One valine, set in a strand of the target, lies where a loop and several strands of the binder converge. The target is a transport-associated OB domain protein from Pseudomonadota, and the binder is a 68-residue minibinder.

Here is the target: MNIIEKVDVTCVMVTHDQEEAMTMASRLAVMSEGKIVQIGTPGEVYEYPNSRFSAEFIGSTNLFEGRVVEDEPDHIFVESDDLEARMYVSHGVTGPLGMPVGISVRPERVHVSRDKPGSHHNWARGVVTDIAYMGSYSLYHVRLPSGKTVVSNLSSSHLLHDGAPSWNDDVFVSWSPASGVVLTQ

And here is the starting design: LDSDKGGIMAFDFTDDDDAVEVHFLRDANGRVVAIEYIDANGKKIRYRVLKAIESPDRVIFTVRKVPN

Computed backbone of the complex, before any changes:
């Protein structure tokens, strides 16, 4: 067997630096206490976290705690103390009505505007409490009446098009029904 | 390796899609000599560590799958 021509070796990196791991790997495992919490491609783990731990560990997220109040095969409604209105989520869940769920919405999926969003979006009212300019995007912090802070990661091109909300503005945060990931763990 | 806290393993294996546990097997000196993946049915896939490169933020293992 010619070792030079066929090397059956590979690399495993164990790290706390998720940016490095997300950019370098074809596969990731999120681990806690020696066990795999979630395994998949970087995109799968980021876009479809399987648990609150995974959602909060990889990247940043807005996590709304609530309970299922309507459950159909293709959607649910969730009530949360963080929100004034029920949240519409465009996929179902296995479990009884009233079950506790978390809804994870990534900051880049959240829009901030002085104008009320269209009829097909989840939304909440709030006040801009912080804006961090990051160059190609800005991080908006919006405090809801409940006291929850929602984070939005908006590209600079969106801000130019929509007119930028300012510190202390009354605004709406919004996200599509498809942007929420339902977490039962 | 601080497996008691949250961490990330990055790898190129496709055989381990169903893994639920990972174990780092160590020799008498505490050096990692194998990495073992275990699926929900208890089936094990073992990788022998050929080389380890340590830095402050990470460890990179060069490994080879142990034949069944």
């Amino acid at each position: 067997m010619n070792i030079i021509e066929k090397v059956d070796v590979t690399c495993v990196m164990v790290t706390h630096d998720q940016e490095e791991a997300m950019t370098m790997a074809s596969r990731l495992a999120v681990m806690s206490e020696g066990k795999i919490v979630q395994i998949g491609t970087p995109g799968e783990v980021y876009e479809y976290p399987n648990s609150r731990f995974s959602a909060e560990f990889i990247g940043s997220t807005n996590l709304f705690e609530g309970r299922v109040v309507e459950d159909e095969p293709d959607h649910i409604f969730v009530e949360s103390d963080d929100l004034e209105a029920r949240m519409y989520v465009s996929h179902g869940v296995t479990g009884p009505l009233g079950m506790p769920v978390g809804i994870s919405v990534r900051p880049e999926r959240v829009h901030v505007s002085r104008d009320k969003p269209g009829s097909h979006h989840n939304w909440a009212r709030g006040v801009v409490t912080d804006i961090a300019y990051m160059g190609s995007y800005s991080l908006y912090h919006v405090r809801l009446p409940s006291g929850k802070t929602v984070v939005s990661n908006l590209s600079s091109s969106h801000l130019l098009h929509d007119g930028a909300p300012s510190w202390n503005d009354d605004v709406f945060v919004s996200w599509s029904p498809a942007s929420g990931v339902v977490l039962t763990q | 390796l601080d497996s008691d806290k949250g961490g990330i393993m990055a790898f190129d294996f496709t055989d381990d899609d169903d893994a639920v546990e990972v174990h780092f097997l160590r020799d008498a000196n505490g050096r990692v000599v194998a990495i073992e993946y275990i699926d929900a049915n208890g089936k094990k896939i073992r990788y022998r560590v050929l080389k380890a490169i340590e830095s402050p933020d990470r460890v990179i293992f060069t490994v080879r799958k142990v034949p069944n």

That valine is the target's V14. The binder's first and fifth strands pair with the strand that carries it. We compare each variant with the working design, the best one so far. All structures and binding effects here are computed, and none has been tested by experiment.

## Variant 1: A10I

We begin in the binder's first strand with A10I, and predicted binding is essentially unchanged. Alanine pairs with the backbone of target M13 and touches A21. Isoleucine instead pairs with target A29 and meets V14 and M31, which suggests that the strand shifts to accommodate it. We keep alanine.

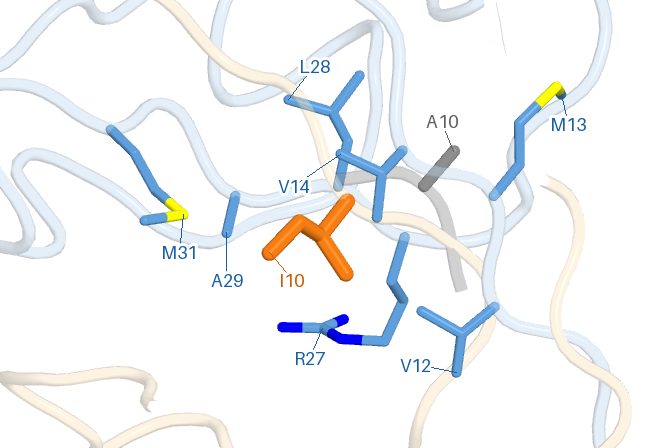
A10I is shown near target M13, V14, A29 and M31, with the old side chain gray, the new one orange and target residues blue. Each close-up shows one of several predicted models, with close polar atoms joined by dashes; the description keeps to bonds found in a majority of the models.

## Variant 2: I8H

With I8H, in the same strand, predicted binding is far weaker. Isoleucine nestles among target Q18, A21, F57 and I58. Histidine yields no reliable model of the complex, but a polar ring plausibly suits this largely hydrophobic pocket poorly.

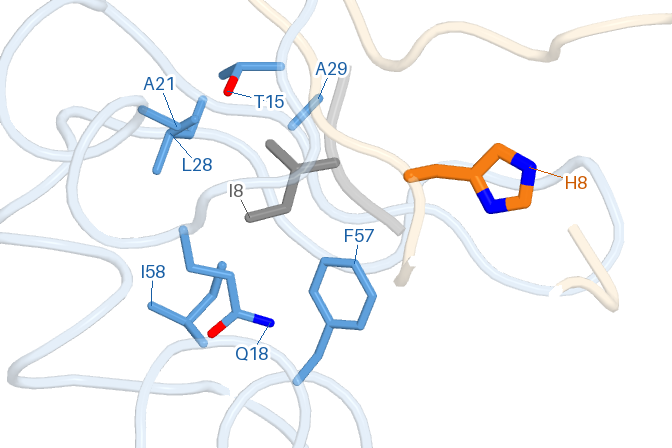
I8H is shown among target Q18, A21, F57 and I58.

## Variant 3: A10Y+F13E+I35T

A10Y+F13E+I35T comes out behind in the prediction. The binder's placement is uncertain, so we reason from the old contacts. Tyrosine may crowd target M13 and A21, while the other mutations put polar groups where loop residue F13 and third-strand I35 cover target V12. We cannot separate their effects.

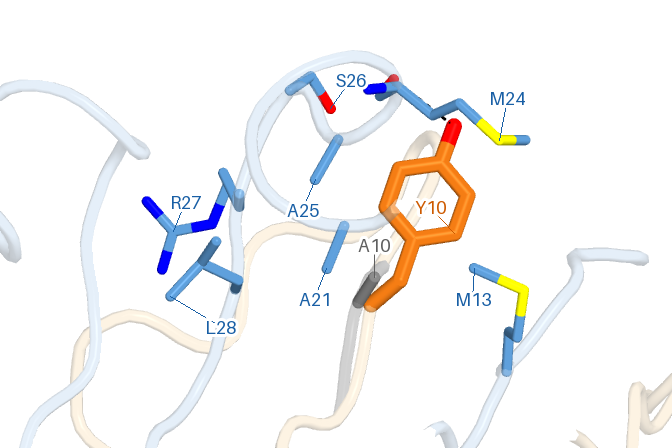
A10Y appears beside target M13, A21 and M24.

## Variant 4: D17Q+A19K+I60F

For D17Q+A19K+I60F, the predicted effect is strongly negative. The loop mutations remove the charge that pairs with target R27 and add a lysine near target I36 and I39. In the fifth strand, phenylalanine may be too bulky for isoleucine's place against target C11 and M13. Without a dependable structure, any of these could be responsible.

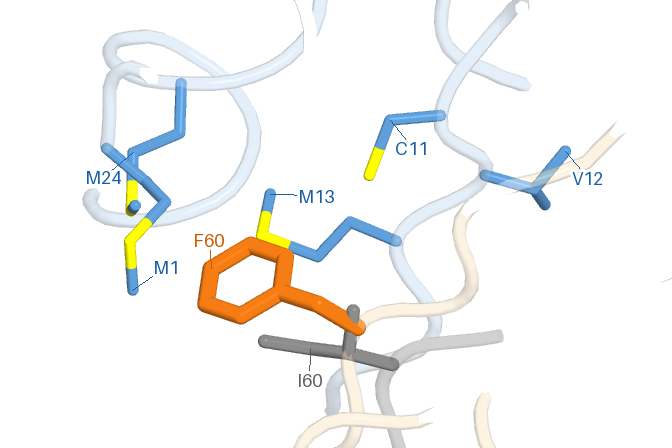
I60F appears with target C11, M13 and M24.

## Variant 5: S3R+F11M+V22F

S3R+F11M+V22F is predicted to weaken binding. In the working design, S3 makes a backbone hydrogen bond with target E33, F11 lies across target R27, L28, A29 and I39, and V22 meets target M31. Losing one ring and squeezing in another may spoil the fit, though the new arrangement is unresolved.

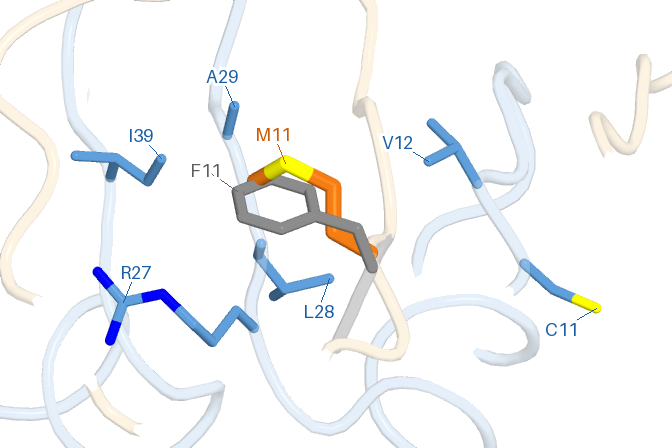
F11M is drawn against target R27, L28, A29 and I39.

## Variant 6: I60Y

On its own, I60Y comes out far behind in the prediction. No trustworthy complex emerges, but this position alone is evidently sensitive. The space beside target C11 and M13 seems to suit a branched aliphatic side chain better than an aromatic one, consistent with the variant containing I60F.

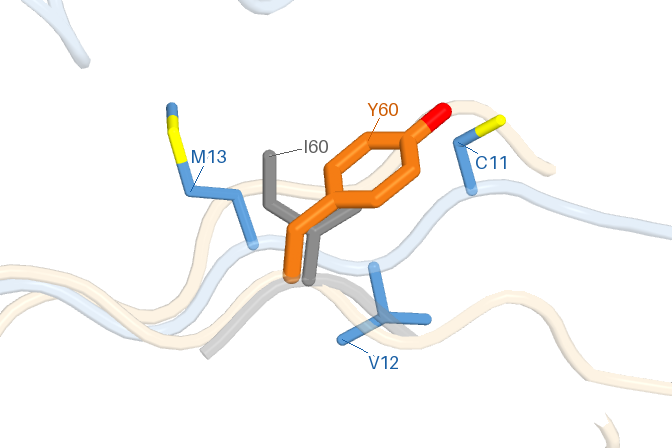
I60Y is drawn beside target C11, V12 and M13.

## Variant 7: D17Y

D17Y leaves predicted binding about level. This binder loop gives up its salt bridge to target R27, tyrosine finds no lasting partner, and binder F11 loses contact with target A29. The salt bridge appears dispensable, perhaps because water competes for those charges. The working design stays as it is.

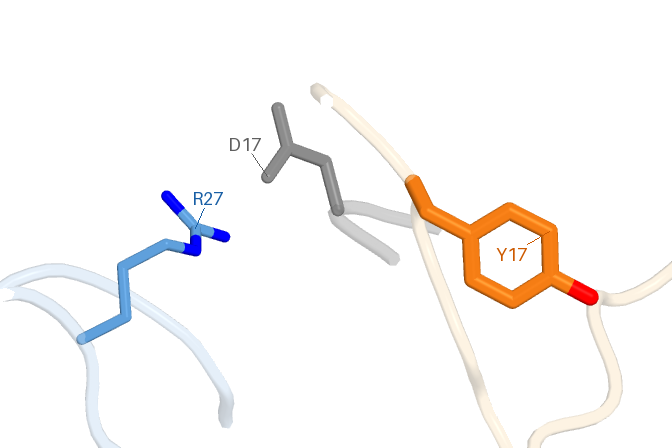
D17Y is shown with target R27.

## Variant 8: F11E+V20A+E21D

Predicted binding is much weaker with F11E+V20A+E21D. Glutamate brings charge to the patch around target L28, A29 and I39, probably at a cost. The second-strand mutations also shorten residues that pair with target I36 and K35, and with no credible bound structure we cannot apportion the loss.

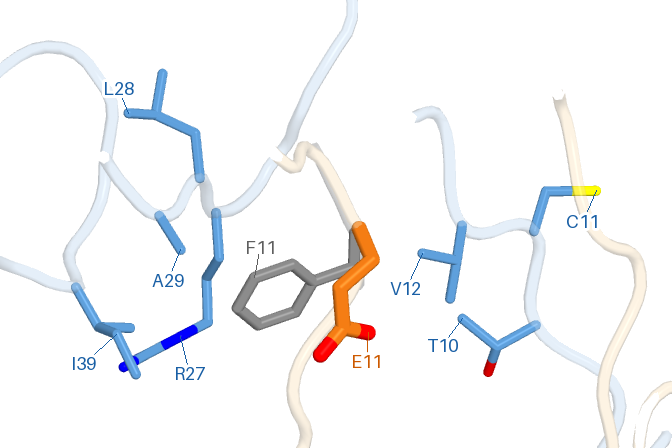
F11E is shown near target V12, R27, A29 and I39.

## Variant 9: V63S

The predicted effect of V63S, in the fifth strand, is roughly neutral. Valine rests against target T10 and V12. Serine keeps the backbone pairing with T10 and adds a hydrogen bond to it, which may offset the packing lost here and nearby. We stay with valine.

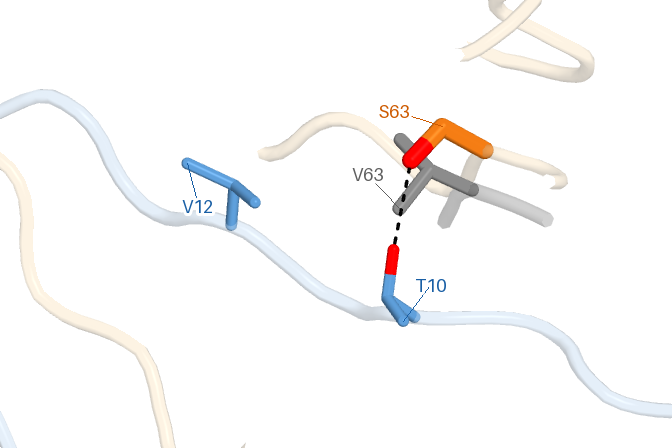
V63S appears beside target T10 and V12.

## Variant 10: S3P

S3P, in the binder's opening loop, is predicted to strengthen binding greatly. Serine's backbone hydrogen bond to target E33 gives way to a proline ring resting on target V14. Binder L1 now also reaches target T15 and H16, and binder F24 reaches target M31, although F11 loses its contact with target A29.

Proline restricts the backbone, so it may hold the loop in a shape that covers this hydrophobic surface. This becomes the working design.

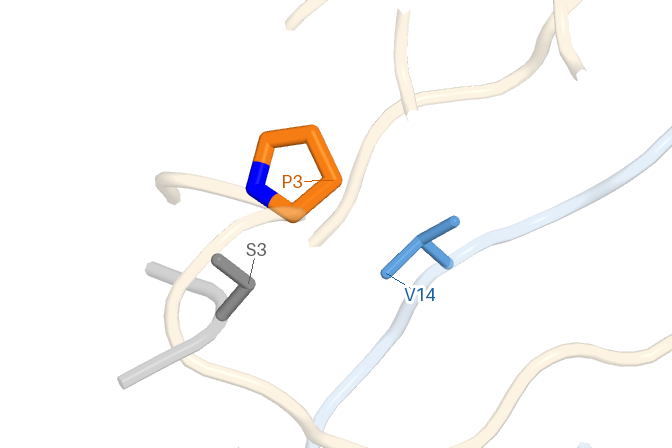
S3P is shown at target V14, with the old binder laid onto the new pose.

## Variant 11: A19S+F24L+T62E

Against that new baseline, A19S+F24L+T62E falls far behind in the prediction. Leucine may not span target V14 and M31 as the second-strand F24 does, and E62 puts a charge near target V9, T10 and C11. Binder A19 only grazes the target. The variant has no well-defined bound position, so the cause remains open.

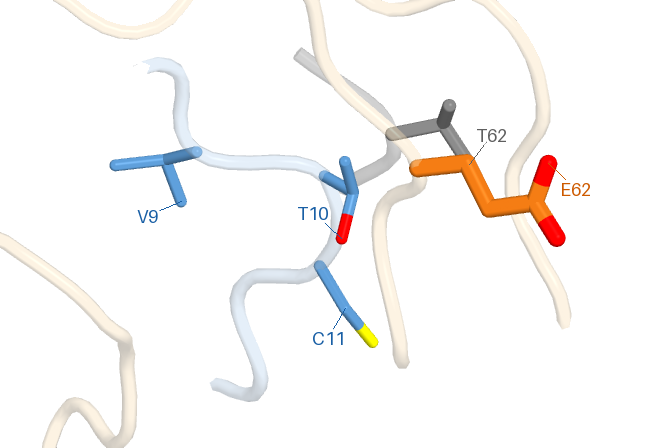
T62E is drawn near target V9, T10 and C11.

## Variant 12: F11S+E21D+D57N

F11S+E21D+D57N has a negative predicted effect. Serine keeps the backbone pairing with target R27 and touches V12, but loses the ring's packing against R27, L28 and I39. Binder D21 gains a salt bridge to target K35, and N57 a backbone hydrogen bond to target H16. One reading is that these polar gains cannot repay the lost hydrophobic cover.

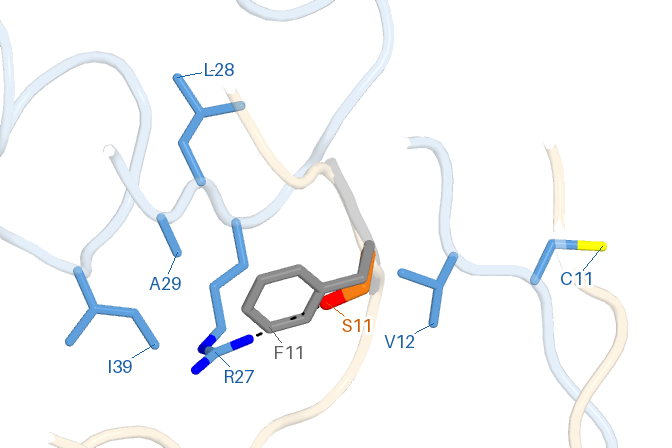
F11S appears with target V12, R27, L28 and I39.

## Variant 13: D57E

D57E makes no appreciable difference to predicted binding. Either acid in this binder loop forms a backbone hydrogen bond with target T15, so the extra length probably matters little. We retain aspartate.

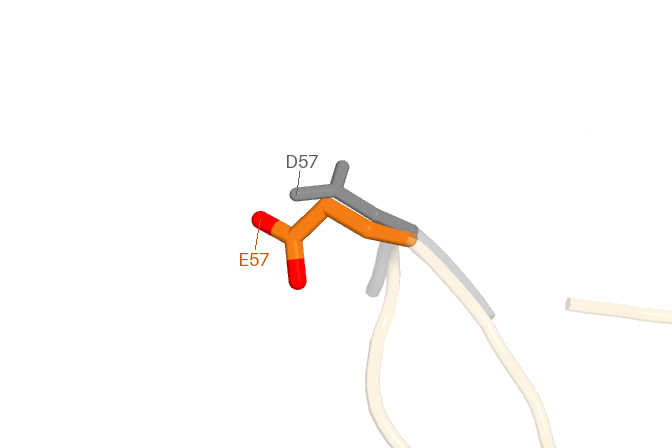
D57E is shown with no target residue close enough to draw.

## Variant 14: L1F+M9L+D16V

Predicted binding is stronger with L1F+M9L+D16V. In the first strand, leucine keeps methionine's contacts with target A29 and M31 and adds V12 and V14. Nearby, binder F11 picks up target V12 and A29 while releasing L28. F1 covers the same target residues as L1, and position 16 still only brushes target I39.

Branched leucine may fill the space between the target strands better, but no variant isolates it. All three mutations enter the working design.

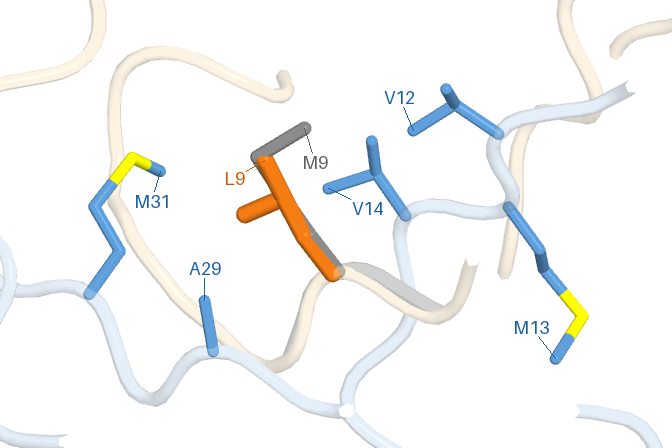
M9L is shown among target V12, V14, A29 and M31.

## Variant 15: T14D+A40E+R58K

T14D+A40E+R58K comes out about even in the prediction. In the fifth strand, lysine preserves arginine's salt bridge to target E20 and its packing against M13 and T15, as we might expect of another long, positive side chain. Binder position 14 loosens its contact with target R27, and position 40 has no stable partner either way. None is carried forward.

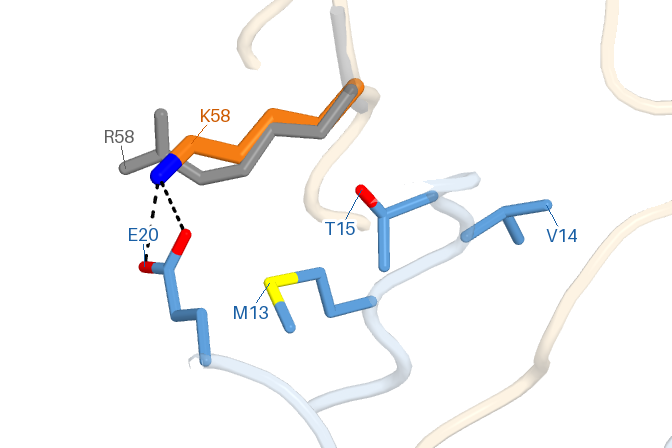
R58K is drawn with target M13, T15 and E20.

## Variant 16: L9K+A10K+V20G

L9K+A10K+V20G is predicted to weaken binding sharply. The lysines replace residues that sit against target V12, M13, V14, A21 and M31, where burying charge should be costly. Glycine may also loosen the second strand's pairing with target I36. These are inferences, since the complex cannot be modeled with confidence.

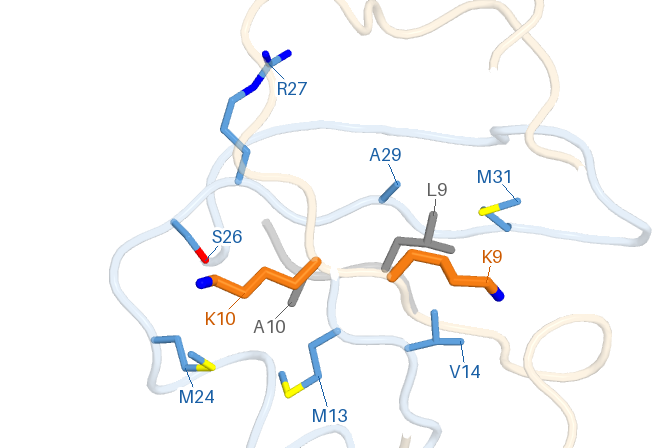
A10K and L9K appear near target M13, V14, A29 and M31.

## The resulting design

The best design overall carries L1F+S3P+M9L+D16V and comes out far ahead of the start in the prediction, with a confidently modeled interface.

Its sequence is: FDPDKGGILAFDFTDVDDAVEVHFLRDANGRVVAIEYIDANGKKIRYRVLKAIESPDRVIFTVRKVPN

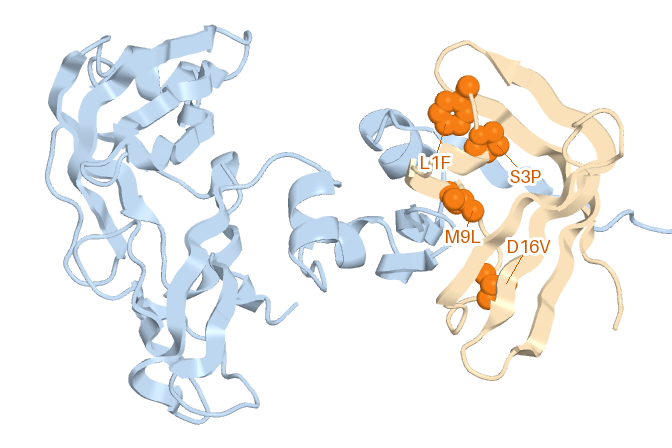
The whole final complex shows the target in pale blue, the binder in pale orange and side chains that differ from the start as orange spheres.

So what does this target want? The predictions favor a binder whose first and fifth strands pair with the target's backbone, with well-fitted hydrophobic side chains alongside. The clearest preferences on the binder are proline at 3 over target V14, isoleucine at 8 beside target F57 and I58, and isoleucine at 60 against target C11 and M13. Combined mutations suggest, less firmly, leucine at 9 and phenylalanine at 11 and 24.

Elsewhere the predictions allow some freedom: alanine or isoleucine at 10, either acid at 57, arginine or lysine at 58 opposite target E20, serine at 63, and loss of the salt bridge at 17. They disfavor histidine at 8, an aromatic ring at 60, and combinations that remove the ring at 11 or put charge into positions 9 to 11.